# Reading a minibinder interface on a COQ10 START domain

The surface covered by this binder was mostly β-strand, with neighbouring loops and a short stretch of helix, and it mixed charged side chains with hydrophobic patches. It belongs to a coenzyme Q-binding protein COQ10 START domain-containing protein from Gammaproteobacteria. All structures and outcomes here were computed, with no affinity measurements behind them.

Target sequence: MTEIIKSAIVPYSAHDMRQLVNNVPAYPEFLKWCEHGYILDSFASGYEAGMLVKIKGIRVDFSTVNTLIDDVDFLAVAMTLSKGPFRRLQGYWRFIHLSELGSKVQLELSYEIKSKMIGRMFAKGFDQVASQLVSDFVRRAGDVYA

Starting minibinder, 71 residues: DKVFDYGGVKQGKYELLSVILDEETGQYEVSIRDENGDYWVFEFFADKNLSPEEVRKLARKKFQELLKRVR

The two are predicted to dock like this:
């Protein structure tokens, strides 16, 4: 079981930051370990998104159902596992309104890799890239919104 | 769990290695090696009572669908 809790304060709106997270097909442009991102289905409440990740010579395809949550104080994306080599995977992005032009981005991510086919080196590599997600999106926001 | 060991049976540029069925859920997990020596791991759900040949054919079909999404 791996748990990741990271946050950052950014000079971009909560809406803009959630938009980056929702743009899964663009992930390969700035996440080196992500070879492909795609939208598998769309709903009124959100979408199902998938990724093909490559770490240590192993390509893993997995997908999540992402539910969009709008609150007065924040925007969120709740992520639950749809398909993949995880016993469990849950994520929660929160984009807290701080001003018209600023927000606090939080990620809570927990997962447990299930597959016997995926080695310990992949799992360690995945932990490392997952721990960098908030900083990767902050850097991407600077490239997109600056 | 039920294991289908294909021993690297080639299907074009790819070698089907194994499939593991979670008999509780009907989830099949596939491992394939490509011509570059990289591994592909993906899942699909299906009938738990498929024969080994039916599993091989369905794994091939699902892998082709994955390749279309990423190409």

At the start, binder Tyr39 and Val41 paired backbone to backbone with target Gly57, Arg59 and Asp61. The binder's sheet also reached the target's Lys83–Pro85 and Lys114–Ile118 segments, while its helix lay against target His36, Tyr38, Leu52 and Asp61. Each mutant was built on and compared with the reference, meaning the best design up to that point.

## 1. Leu66Ile and Arg69Met

These two changes in the binder's helix gave a predicted loss. Leu66 had rested against target Asp61, while Arg69 formed a salt bridge with that aspartate and touched target Tyr38. The mutant could not be placed reliably on the target. Losing the charge pair was a plausible cause, though the two changes were not separated.

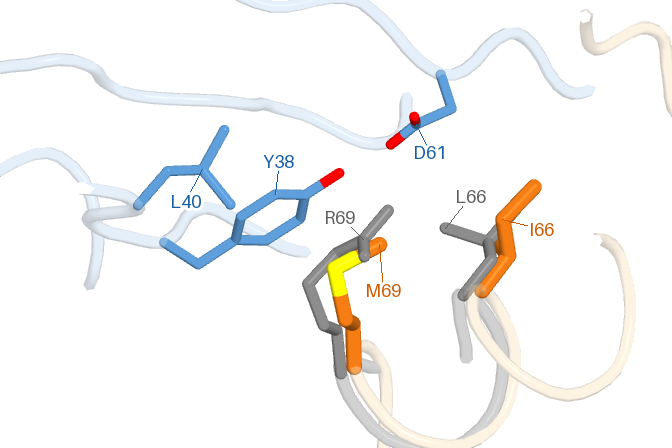
Leu66Ile and Arg69Met, with old side chains in gray, new ones in orange and target Tyr38, Leu40 and Asp61 in blue. The close-ups each come from a single predicted structure, whose polar contacts are dashed; a bond that most other predictions lack is treated as absent in the text.

## 2. Asn49Asp

The predicted effect of Asn49Asp was neutral, so it was not kept. Neither side chain at this binder loop position made lasting contact with the target. Elsewhere, binder Glu43 lost its hydrogen bond to the backbone of target Gly84, at no evident cost.

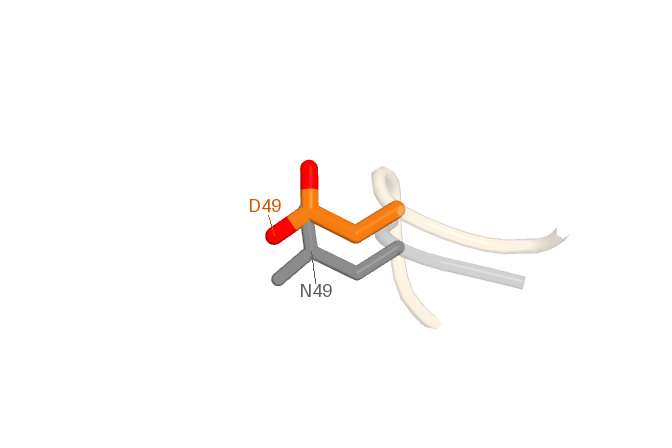
Asn49Asp, with no target residue near enough to draw.

## 3. Arg69Val

With Arg69Val alone, the binder was predicted to bind worse. No trustworthy pose emerged, so the valine's contacts were unknown. A short, neutral side chain cannot reproduce arginine's salt bridge to target Asp61 and might also fall short of target Tyr38. The starting design remained the reference.

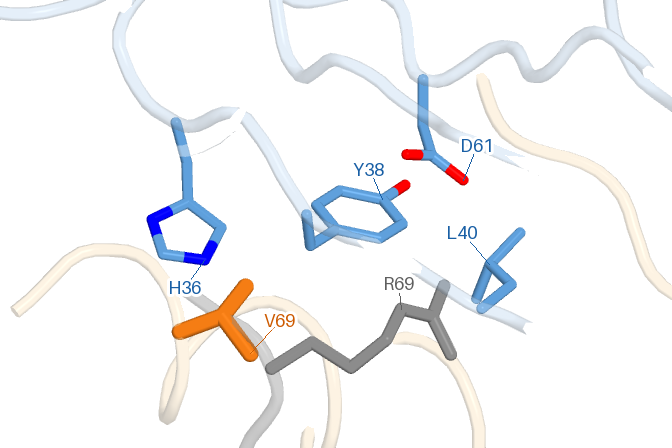
Arg69Val beside target His36, Tyr38, Leu40 and Asp61.

## 4. Glu43Ser

Glu43Ser, in the binder's fifth strand, produced a large predicted gain and became the reference. Glutamate had pressed against target Gly84 and Pro85 and hydrogen-bonded to the Gly84 backbone. Serine only grazed that stretch, and binder Val41 gained contact with Pro85. The smaller, neutral residue may have let the sheet settle against the loop without the cost of stripping water from a carboxylate.

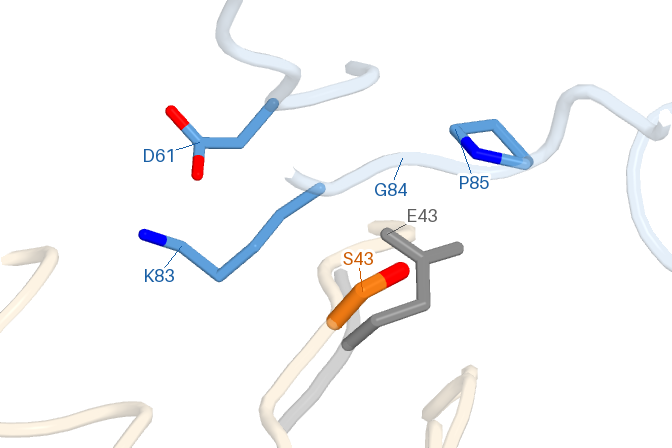
Glu43Ser with target Asp61, Lys83, Gly84 and Pro85.

## 5. Ser43Asp

At the same position, Ser43Asp was expected to hurt badly, and serine stayed. Aspartate sat more firmly against target Lys83 and Gly84 and restored the Gly84 hydrogen bond. Other contacts shifted too: binder Gln27 and Glu29 gained hydrogen bonds, but Ile20 lost target Lys116 and Met117. Both acids had now fared poorly here, suggesting that the bond did not repay the cost of fitting a carboxylate against this loop.

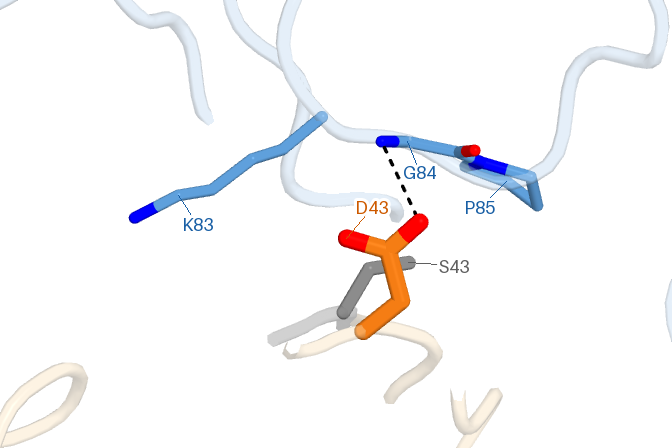
Ser43Asp next to target Lys83, Gly84 and Pro85.

## 6. Val30Trp

The Val30Trp mutant was far inferior by the score. Valine, in the binder's fourth strand, had brushed target Met117, whereas tryptophan found no consistent partner, and binder Ser43 gained contact with target Gly84. These small differences did not explain so large a drop. The bulky ring may have strained the binder's own fold.

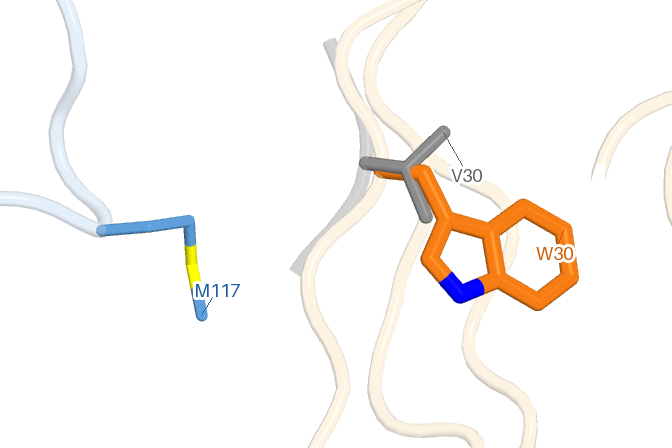
Val30Trp and target Met117.

## 7. Gln27Tyr

Gln27Tyr, also in the fourth strand, had a strongly negative predicted effect. Tyrosine kept glutamine's hydrogen bond to the target Gly84 backbone and added contact with Gly84 and Lys114. However, binder Asp22 lost its salt bridge to Lys114, and binder Ile20 left target Lys116. The ring may have gained its contacts by displacing more useful ones.

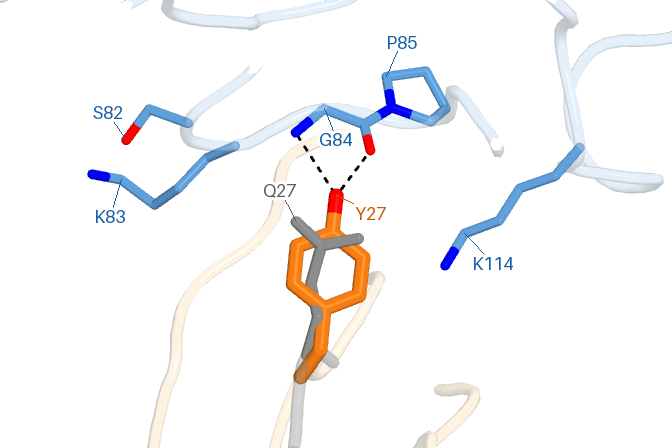
Gln27Tyr among target Ser82, Lys83, Gly84, Pro85 and Lys114.

## 8. Gln27Met

The Gln27Met mutant was predicted to bind better and was carried forward. Methionine gave up the hydrogen bond to target Gly84 and lay against target Lys83. A flexible, nonpolar chain plausibly suited lysine's hydrocarbon stem without the bulk of a ring. Among other shifts, binder Asp1 gained a salt bridge to target Lys114, and binder Glu29 moved from target Met117 to Ser115.

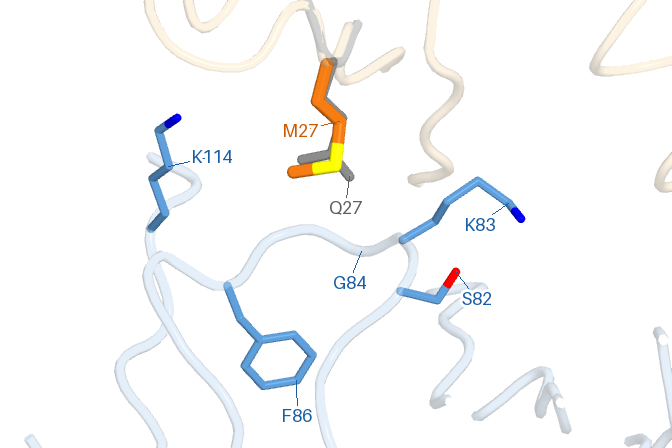
Gln27Met with target Ser82, Lys83, Gly84, Phe86 and Lys114.

## 9. Arg69Glu

Reversing a helix charge with Arg69Glu brought a predicted loss. Glutamate still touched target Tyr38, but lacked arginine's contact with target Leu40 and its salt bridge to Asp61. Together with the valine result, this suggested that the site favored a long, positive side chain able to meet the aspartate.

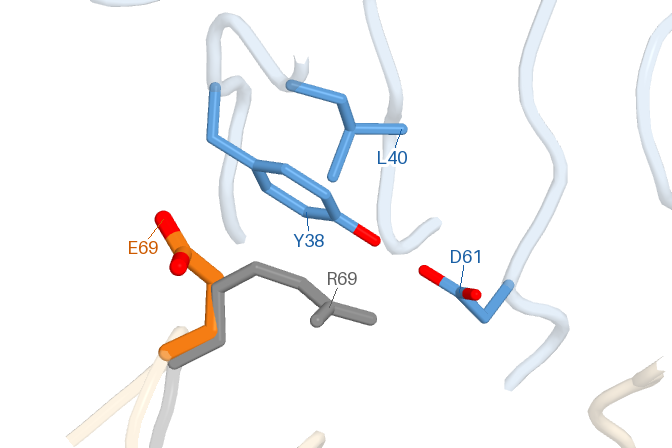
Arg69Glu near target Tyr38, Leu40 and Asp61.

## 10. Val41Pro and Phe45Glu

Combining Val41Pro and Phe45Glu in the fifth strand led to a large predicted loss, with no dependable pose. Val41 had made backbone hydrogen bonds to target Arg59 and Asp61 and touched Pro85 and Ile118, while Phe45 leaned on target Lys83. Proline has no backbone NH and probably disrupted the strand pairing, although losing the aromatic ring could also have contributed.

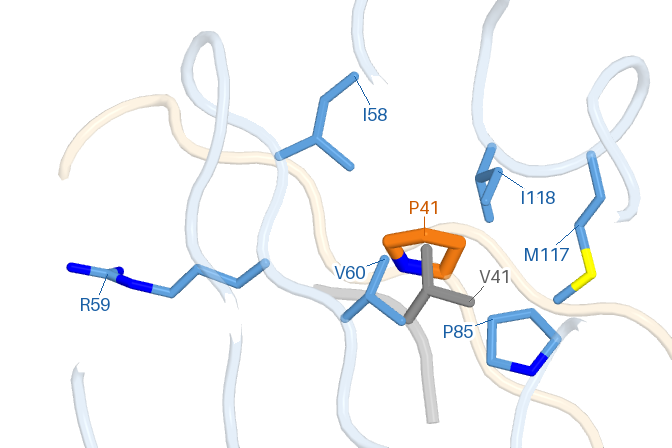
Val41Pro amid target Ile58, Arg59, Val60, Pro85, Met117 and Ile118.

## 11. Ser31Tyr and Phe45Tyr

Ser31Tyr with Phe45Tyr left predicted binding about the same, and neither was retained. Both sheet positions kept their target partners, Met117 and Lys83 respectively, and Tyr45 added a hydrogen bond to the target Ser82 backbone. Binder Val41 also reached target Val60, but binder Asp1 and Glu29 lost their links to Lys114 and Ser115. The gains and losses may have cancelled.

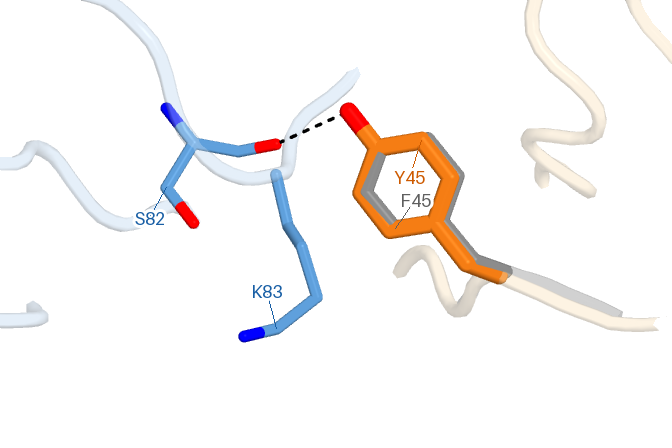
Phe45Tyr alongside target Ser82 and Lys83.

## 12. Glu29Gln

By the score, Glu29Gln was level with the reference, which stayed in place. This fourth-strand residue exchanged its hydrogen bond to target Ser115 for contact with target Pro85 and Met117, while binder Asp1 and Asp38 lost their salt bridges. Removing the charge at similar side-chain size apparently offered no net benefit.

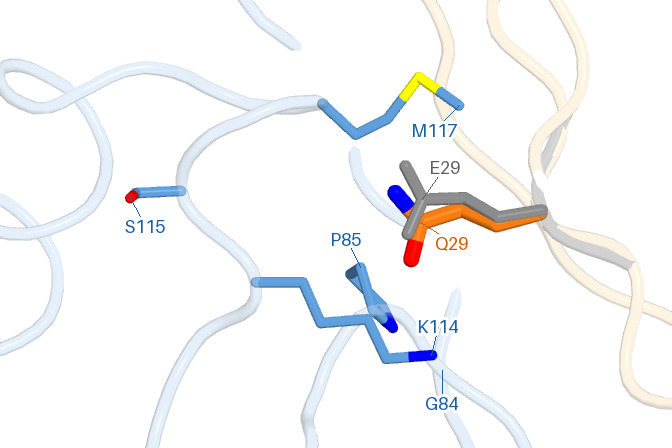
Glu29Gln with target Gly84, Pro85, Lys114, Ser115 and Met117.

## 13. Tyr39Asp and Leu66Arg

The mutant carrying Tyr39Asp and Leu66Arg was predicted to bind much worse. Asp39 kept the backbone pairing with target Arg59 but lost that with Gly57, along with tyrosine's contact with Ile58. Arg66 gained a salt bridge to target Asp61, yet nearby binder Val70 lost its hydrogen bond to target His36 and its contact with Leu52. Either the strand or the helix, or both, could have been responsible.

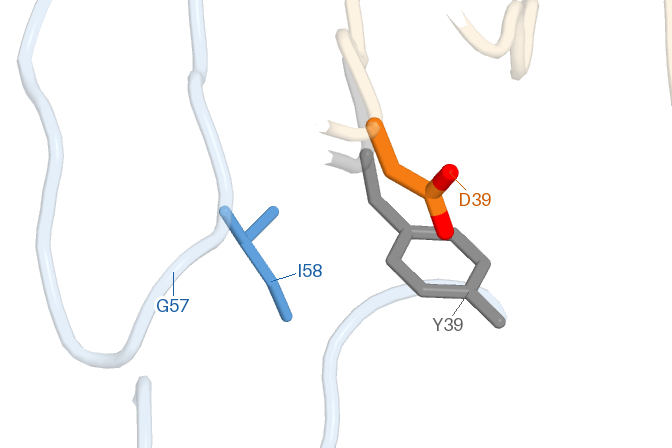
Tyr39Asp beside target Gly57 and Ile58.

## 14. Val70Gln

Near the end of the binder's helix, Val70Gln was expected to hurt. Glutamine still touched target His36 and Leu52, but the backbone hydrogen bond to His36 passed to binder Arg69, and contacts at binder Asp1 and Glu29 also changed. A compact hydrophobic residue probably matched Leu52 better than a polar amide did.

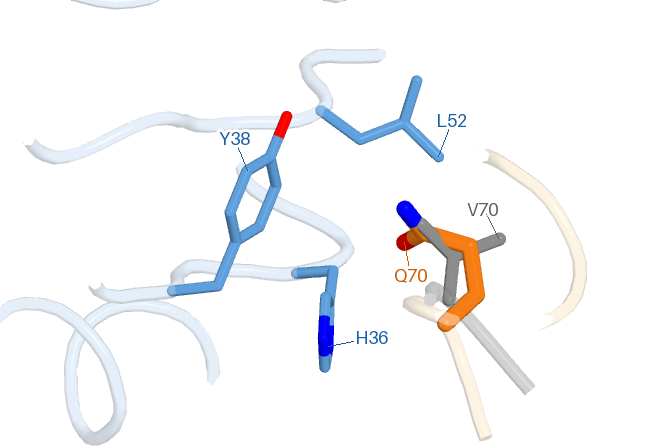
Val70Gln near target His36, Tyr38 and Leu52.

## 15. Glu29Thr

Glu29Thr had a positive predicted effect and joined the reference. Threonine rested on target Met117 instead of bonding to Ser115, while binder Ser31 lost Met117 and binder Asp1 and Asp34 lost salt bridges. Glutamine had also been neutral in charge and reached Met117 without benefit, so threonine's short, β-branched shape, well suited to strands, was the likelier explanation.

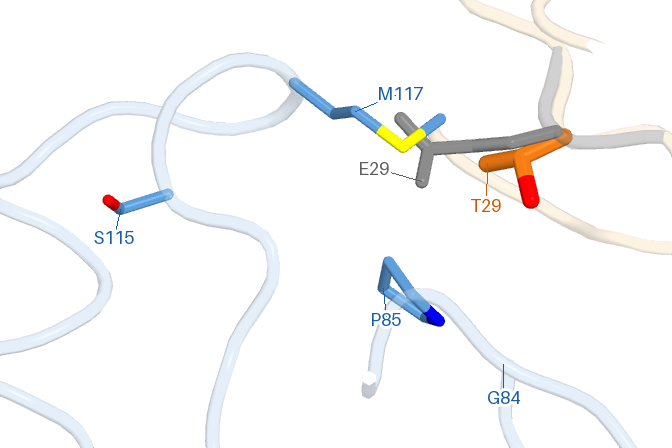
Glu29Thr among target Gly84, Pro85, Ser115 and Met117.

## 16. Leu66Phe

Leu66Phe came out inferior by the score. The ring kept leucine's contact with target Asp61 and reached target Leu52, and some polar contacts returned elsewhere. However, binder Trp40 lost Leu52, and binder Ser43 came away from target Lys83 and Gly84. The larger helix residue may have competed with Trp40 for the same patch.

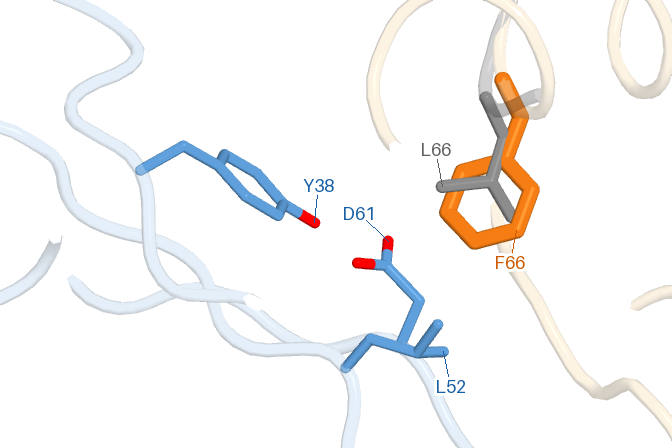
Leu66Phe with target Tyr38, Leu52 and Asp61.

## 17. Asn49Asp

Tried on the current reference, Asn49Asp made no appreciable predicted difference and was again left out. The binder loop residue had no stable target contact before or after, consistent with a position outside the interface.

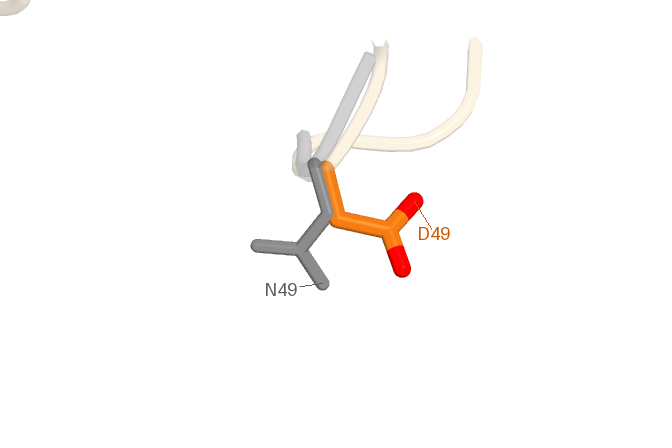
Asn49Asp, with no target residue within drawing distance.

## 18. Ser31Leu and Arg60Trp

Together, Ser31Leu and Arg60Trp were expected to help, and both were kept. Neither old residue had steadily engaged the target in the reference. Leu31, on the sheet, just reached target Met117, while Trp60, on the helix, found no lasting partner. Binder Asp34 regained its salt bridge to target Arg59, and binder Asp38 gained one to target Lys54 plus contact with Gly57. The benefit may have been indirect, and could not be assigned to either change.

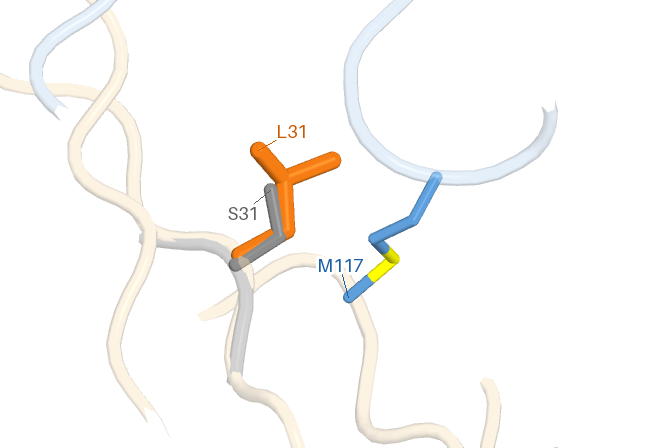
Ser31Leu and target Met117.

## 19. Tyr39Ser and Ser43Gln

Pairing Tyr39Ser with Ser43Gln caused a large predicted loss. Ser39 preserved the backbone pairing and still touched target Ile58, though serine offers much less surface. Gln43 left target Lys83 and hydrogen-bonded to the Gly84 backbone, and binder Asp22 lost its salt bridge to target Lys114. Glutamine echoed the earlier acids, hinting that size mattered at 43, but the missing tyrosine ring could equally have been the cause.

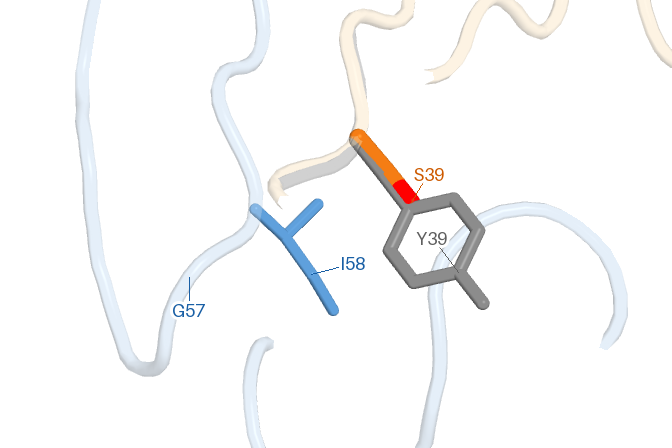
Tyr39Ser next to target Gly57 and Ile58.

## The best design and what the target wants

Mutant 18 was the best overall. It carried Gln27Met, Glu29Thr, Ser31Leu, Glu43Ser and Arg60Trp, had a confidently modelled interface, and was predicted to bind far better than the start.

Final sequence: DKVFDYGGVKQGKYELLSVILDEETGMYTVLIRDENGDYWVFSFFADKNLSPEEVRKLAWKKFQELLKRVR

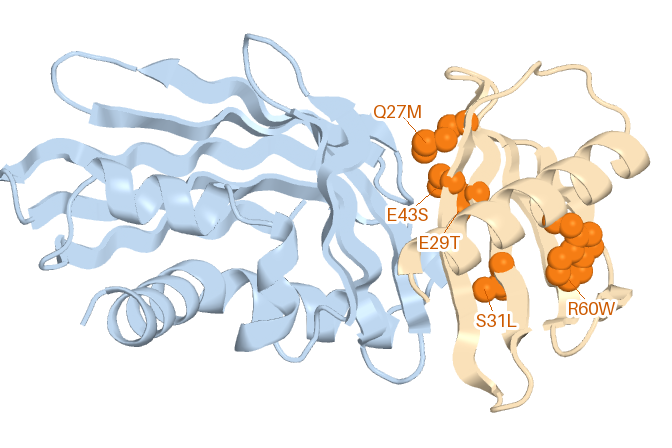
The whole final complex, with the target in pale blue, the binder in pale orange and side chains that differ from the start as orange spheres.

The predictions favored a binder strand paired with target Gly57, Arg59 and Asp61, carrying aromatic or hydrophobic side chains: Tyr39 against target Ile58, Trp40 against Leu52, and Val41 against Val60, Pro85 and Ile118. Around it, binder Asp22, Asp34 and Asp38 met the target's positive Lys114, Arg59 and Lys54. On the binder's helix, the preferred set was leucine at 66, a long cation at 69 for target Asp61, and a compact hydrophobe at 70.

Toward the target's Lys83–Pro85 segment and Met117, the predictions favored a small neutral residue at binder position 43, a flexible nonpolar one at 27 and a short β-branched one at 29.

They argued against acids at 43, replacing Arg69 with valine or glutamate, glutamine at 70, and aromatic bulk at 27, 30 or 66. Proline at 41 and small polar residues at 39 also looked risky, though they appeared only in double mutants. An extra hydrogen bond or contact was a poor guide by itself, and was best weighed against what the rest of the interface gave up.